# Editing a minibinder against a Bacillaceae flagellar protein

How can a small helical protein cover oily side chains while satisfying the charged groups beside them? This site on a Bacillaceae flagellar protein poses that problem, with partly hydrophobic strands near helices bearing lysine, histidine and arginine.

Target sequence: MENGIEKLKHLPLSLYRPIQKKQNDTSFQTLFQEKLTISKHARARLDERNIVISDEKWNLMEDRLSEAKQKGIQDALFLSNEGAFIISVKNSTLITAMNRKEAASQIFTNINGTILLD

Starting binder, 71 residues: SLEEMIKKYIKGNIKLAKFIAKDAEPELRKELEKLIKKYENKVKTLKELAELWHKFINIYLEWDKKEKAKQ

This is the structural model for those sequences.
């Protein structure tokens, strides 16, 4: 068994890390991971729209929240296969959620003639 | 041109904000639509757009505080 240091050096995030995705104190960053709370409105919308967010996806969202805070982002739109999520990064709060069908319709409208770069 | 792309991006974001607002509960919807109506023709830059989104999200946060206080 390794010594008490978790080999969590880097979460397998799709989030971009310029130097490397390995150990540069990932365990330290995990200790400071922000917790994402759910507003009353967002909880209702998740239930009404049958949007299920797995524990793994939730952890990924919290990692991206932490990264967004480090970059000084105040508000964000998180897009996933499960839906679209409006996040107050400053307040670590899920504000509302749209299901995939609603998000797809709005994405087409909002990117009319524009290429999404991921 | 870059200016045309920014214009389209802002217009699309306002449209998205309207879509989200229409799906909100009645009291929340009225506040969100009031905000959008006030600023939709005044947002010309990406910075102003970000400020509008921040105001939009703060309305949700204040509504959430008020709803939680009812318990």
């Amino acid at each position: 068994m390794e010594n008490g240091i978790e080999k969590l050096k880097h979460l397998p995030l799709s989030l971009y890390r310029p130097i490397q995705k390995k150990q540069n104190d990932t365990s330290f960053q995990t200790l400071f991971q922000e917790k994402l709370t759910i507003s009353k409105h967002a909880r209702a919308r998740l239930d009404e729209r049958n949007i299920v967010i797995s524990d793994e996806k939730w952890n990924l969202m919290e990692d991206r929240l932490s990264e967004a805070k480090q970059k000084g982002i105040q508000d964000a739109l998180f897009l996933s296969n499960e839906g679209a999520f409006i996040i107050s990064v400053k307040n670590s709060t899920l504000i509302t959620a749209m299901n995939r069908k609603e998000a797809a319709s709005q994405i087409f409208t909002n990117i009319n003639g524009t290429i999404l770069l991921d | 041109s870059l200016e045309e792309m920014i214009k389209k991006y802002i217009k699309g974001n306002i449209k998205l904000a309207k879509f989200i607002a229409k799906d909100a509960e009645p009291e929340l919807r009225k506040e969100l639509e009031k905000l959008i109506k006030k600023y939709e023709n005044k947002v010309k830059t990406l910075k102003e757009l970000a400020e509008l989104w921040h105001k939009f999200i703060n309305i949700y946060l204040e509504w959430d505080k008020k709803e939680k206080a009812k318990q």

Every structure and binding effect here is computed, not measured. Residues belong to the binder unless marked as the target's.

## Tryptophan 53 to glutamine

Should tryptophan 53 to glutamine be avoided?

Result: Yes, predicted binding drops sharply. Trp53, in helix 3, only grazes target Asp75, yet the variant has no reliable pose. Contacts don't explain this; the ring may support the binder's fold.

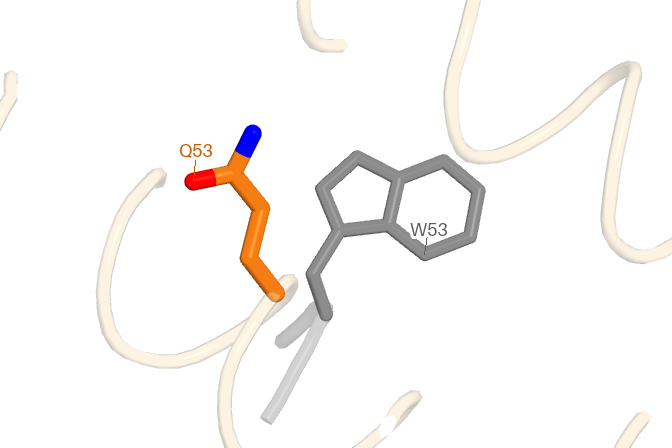
Tryptophan 53 to glutamine on the earlier pose, old side chain gray and new orange, with no target residue (otherwise blue) near enough to draw. Only one of the repeated predictions is pictured each time, with dashes for its possible hydrogen bonds; a bond that most other predictions lack is treated as absent in the text.

## Phenylalanine 19 to tyrosine

Does phenylalanine 19 to tyrosine make a weaker binder?

Result: Stronger, in fact, by prediction. This helix 1 ring still lies against target Met98 and Gln106, and now hydrogen-bonds to target Glu102, which may explain the gain. The edit is kept.

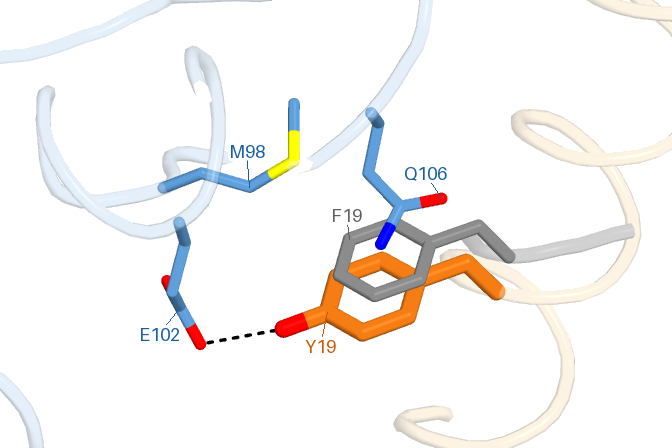
Phenylalanine 19 to tyrosine, with target Met98, Glu102 and Gln106.

## Alanine 24 to valine

Would alanine 24 to valine be a gain or a loss?

Result: A large predicted loss. Ala24 sits in a loop, brushing target His41. Valine leaves no dependable pose, perhaps because the loop lacks room.

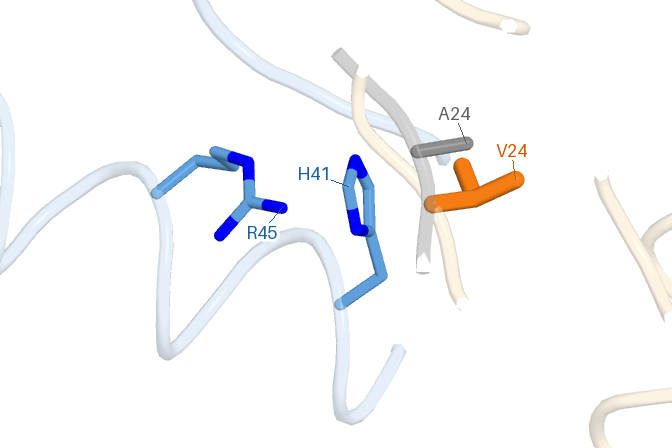
Alanine 24 to valine, with target His41 and Arg45.

## Tyrosine 9 to phenylalanine

Does tyrosine 9 to phenylalanine leave binding intact?

Result: Yes, modelled binding is essentially untouched. Tyr9, in helix 1, meets target Thr109 and hydrogen-bonds to the backbone of target Asn110. Phenylalanine merely skims the latter, so those contacts seem dispensable here. Tyrosine stays.

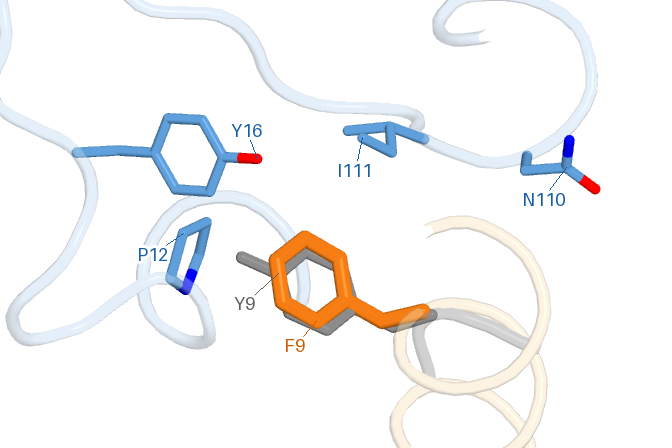
Tyrosine 9 to phenylalanine on the new pose, with target Pro12, Tyr16, Asn110 and Ile111.

## Alanine 24 to leucine

Is binding lower or higher after alanine 24 to leucine?

Result: Much lower, by prediction. Alanine's light touch on target His41 again gives way to an uncertain pose, reinforcing the suspicion of crowding.

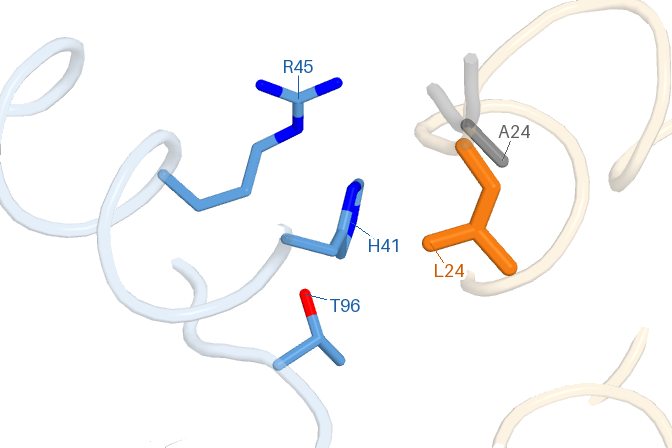
Alanine 24 to leucine, with target His41, Arg45 and Thr96.

## Aspartate 23 to glutamate, isoleucine 57 to leucine

What is the verdict on aspartate 23 to glutamate with isoleucine 57 to leucine: tighter, looser or the same?

Result: Far looser, as computed. Asp23, in helix 1, forms salt bridges with target Arg45 and Arg49. Ile57, in helix 3, nestles against target Asp75, Ile86, Ser88 and Ile95. The variant cannot be placed reliably, and either edit could be responsible.

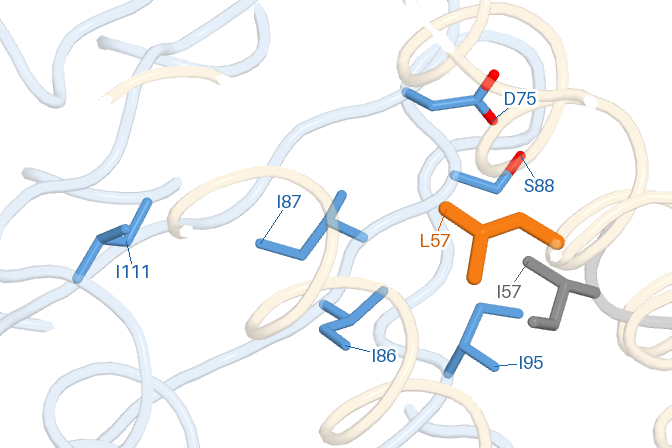
Isoleucine 57 to leucine, with target Asp75, Ile86, Ser88 and Ile95.

## Isoleucine 20 to leucine

Should isoleucine 20 to leucine be avoided?

Result: No, it boosts predicted binding. Ile20, in helix 1, contacts target Ile86; leucine also reaches target Met98, suggesting a better hydrophobic fit. Elsewhere, Leu28 gains target His41 and Leu61 loses target Ser88. The edit is kept.

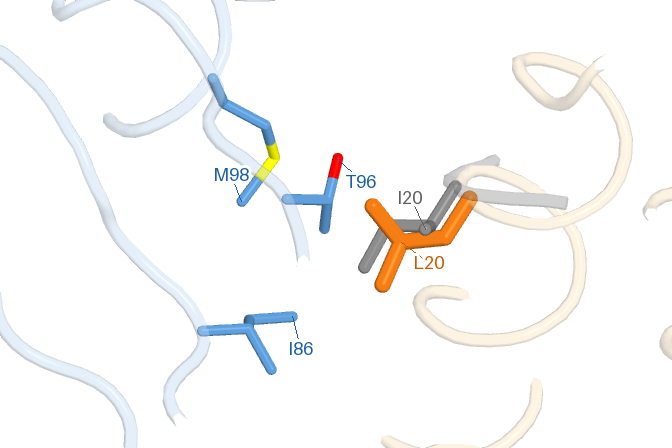
Isoleucine 20 to leucine, with target Ile86, Thr96 and Met98.

## Asparagine 13 to arginine, tyrosine 60 to lysine

Do asparagine 13 to arginine and tyrosine 60 to lysine weaken the binder?

Result: Yes, it is predicted to be much weaker. Asn13 (helix 1) hardly reaches target Asn110, while Tyr60 (helix 3) covers target His41 and Ile95. No convincing pose remains. Lost ring packing or added positive charge could be to blame.

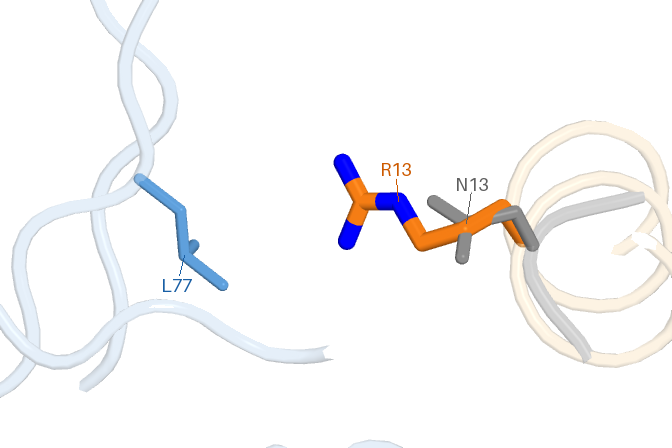
Asparagine 13 to arginine on the earlier pose, with target Leu77.

## Tryptophan 53 to glutamine, isoleucine 57 to phenylalanine

Would tryptophan 53 to glutamine with isoleucine 57 to phenylalanine be a gain or a loss?

Result: A large computed loss. Position 53 makes no lasting target contact either way. Phe57 keeps target Asp75 and Ile86 but loses target Ser88 and Ile95, while His54 gains a hydrogen bond to target Gln74. The ring may fit poorly, but Gln53 is already damaging alone.

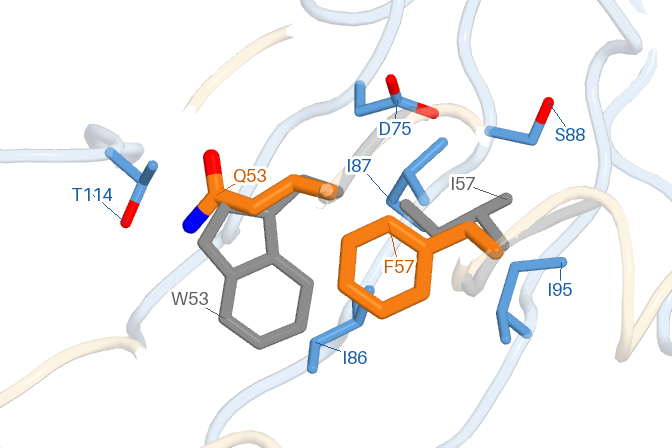
Tryptophan 53 to glutamine and isoleucine 57 to phenylalanine, with target Asp75, Ile86, Ser88 and Ile95.

## Tyrosine 19 to alanine, aspartate 23 to glutamate

Do tyrosine 19 to alanine and aspartate 23 to glutamate leave binding intact?

Result: Yes, and predicted binding improves. Ala19 gives up target Met98, Glu102 and Gln106. The longer Glu23 keeps the salt bridge to target Arg49 and leans on target Arg45. Tyr9 gains target Ile107, and Leu16 trades target Met98 for target Phe108. These gains may outweigh the lost ring, though neither edit earns sole credit. Both enter the best design so far.

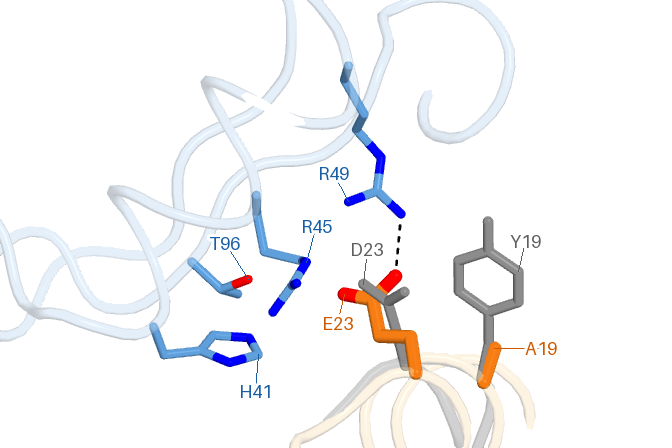
Tyrosine 19 to alanine and aspartate 23 to glutamate on the new pose, with target His41, Arg45, Arg49 and Thr96.

## Glutamate 25 to phenylalanine

Is binding lower or higher after glutamate 25 to phenylalanine?

Result: Far lower, as modelled. Loop residue Glu25 hydrogen-bonds to target His41 and pairs with target Arg45. Phenylalanine rests against both and target Ala44, with a backbone hydrogen bond to the histidine, but apparently cannot replace the salt bridge. The pose shifts, parting Tyr9 from target Ile107 and Leu16 from target Phe108.

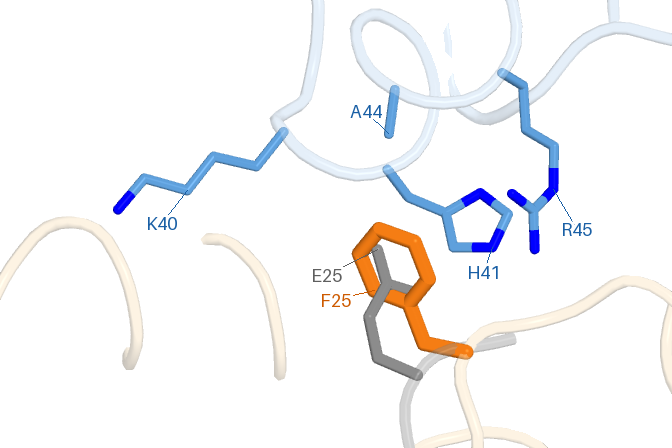
Glutamate 25 to phenylalanine, with target Lys40, His41, Ala44 and Arg45.

## Aspartate 64 to glutamate

Is binding tighter, looser or the same after aspartate 64 to glutamate?

Result: Much looser, by prediction. Asp64, in helix 3, touches target Ser39 and hydrogen-bonds to the backbone of target Lys40. Glutamate retains the charge but yields no trustworthy pose, suggesting that reach matters.

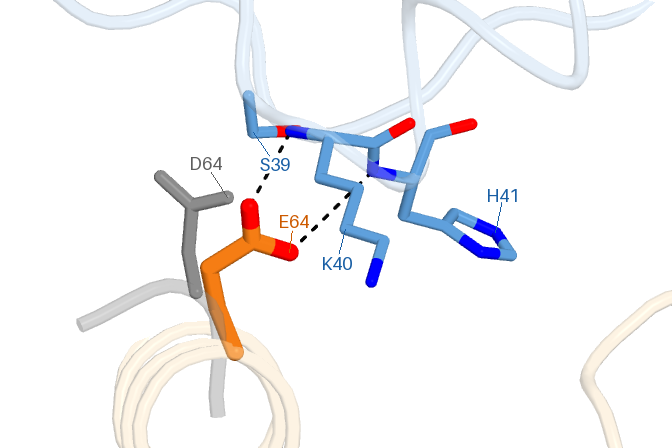
Aspartate 64 to glutamate, with target Ser39, Lys40 and His41.

## Leucine 20 to lysine

Should leucine 20 to lysine be avoided?

Result: Yes, computed binding falls steeply. Leu20 lies against target Met98; with lysine, the binder's placement becomes uncertain. Burying a charge on this oily patch is probably costly.

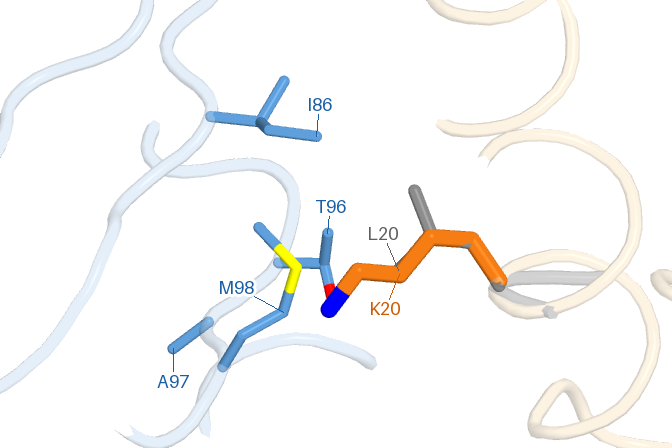
Leucine 20 to lysine on the earlier pose, with target Ile86, Thr96, Ala97 and Met98.

## Leucine 61 to tyrosine

Does leucine 61 to tyrosine make a weaker binder?

Result: Yes, a far weaker one is expected. Leu61, in helix 3, contacts target Asn91, Thr93 and Ile95. Tyrosine loses the isoleucine and the pose shifts, perhaps because the ring is too bulky.

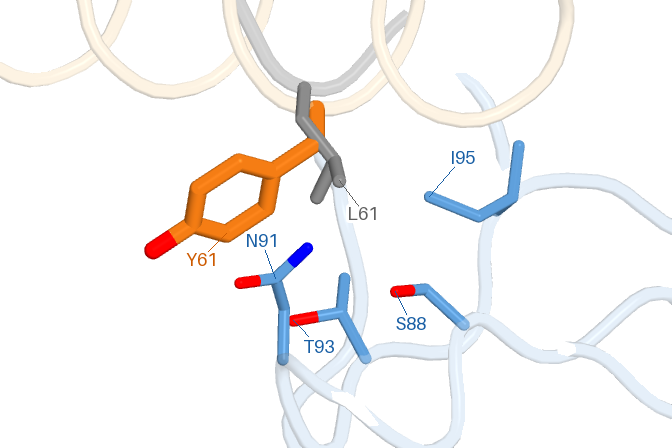
Leucine 61 to tyrosine, with target Ser88, Asn91, Thr93 and Ile95.

## Lysine 15 to phenylalanine, isoleucine 57 to valine

Would lysine 15 to phenylalanine with isoleucine 57 to valine be a gain or a loss?

Result: A large predicted loss. In helix 1, Phe15 settles against target Gln106, which lysine only grazes, while the shorter Val57 loses target Ile86. The pose shifts, undoing the Tyr9 and Leu16 contacts with target Ile107 and Phe108. Either edit could drive this.

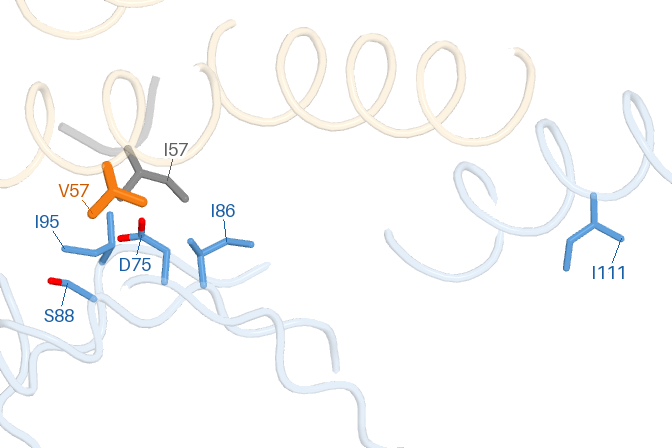
Isoleucine 57 to valine, with target Asp75, Ile86, Ser88 and Ile95.

## Aspartate 64 to valine

Does aspartate 64 to valine leave binding intact?

Result: No, it severely impairs modelled binding, leaving no credible pose. Valine's side chain cannot hydrogen-bond to the backbone of target Lys40. Given the glutamate variant, both length and polarity probably matter.

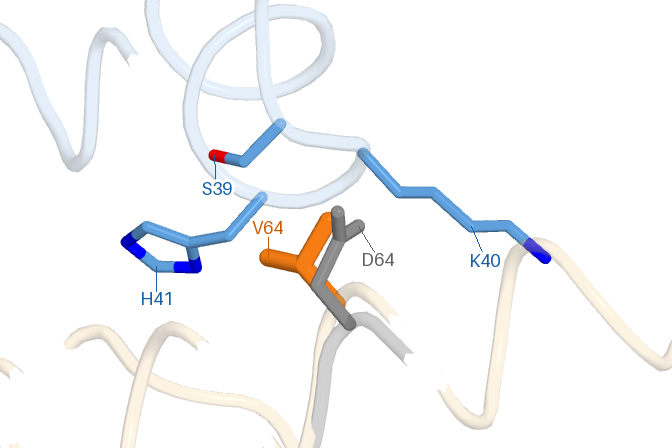
Aspartate 64 to valine on the earlier pose, with target Ser39, Lys40 and His41.

## What this target wants

The overall best design differs from the start by Ala19, Leu20 and Glu23, and is predicted to bind far better.

Final sequence: SLEEMIKKYIKGNIKLAKALAKEAEPELRKELEKLIKKYENKVKTLKELAELWHKFINIYLEWDKKEKAKQ

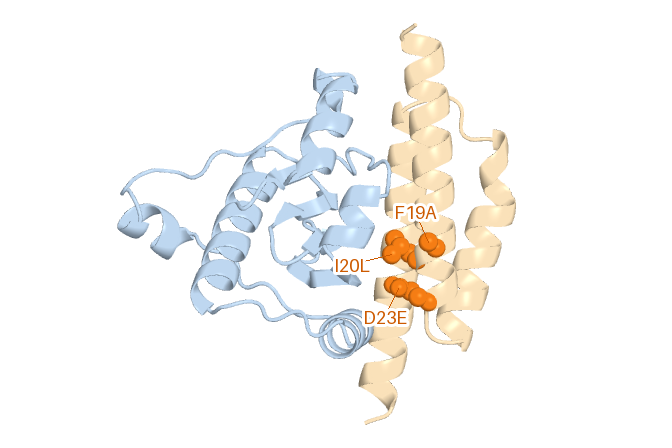
The final complex, target pale blue and binder pale orange, with side chains that differ from the start as orange spheres.

On the target's strands, the predictions favor aliphatic side chains: Leu20 on target Met98, Ile57 on target Ile86 and Ile95, and Leu61 on target Ile95. Nearby, His54 hydrogen-bonds to target Asp75 and Tyr60 covers target His41.

Along the target's basic helix residues, they favor acids: Glu23 with target Arg49, Glu25 with target Arg45, and the short Asp64 at the backbone of target Lys40. Tyr9 and Leu16 line the target's loop around Phe108, although an earlier design tolerates phenylalanine at 9. Position 19 needs no ring when Glu23 is present.

The predictions argue against enlarging Ala24 or replacing Asp64, and against lysine at 20, phenylalanine at 25, glutamine at 53 and tyrosine at 61. Keeping Ile57 and Tyr60 also looks prudent, though that evidence comes only from paired edits.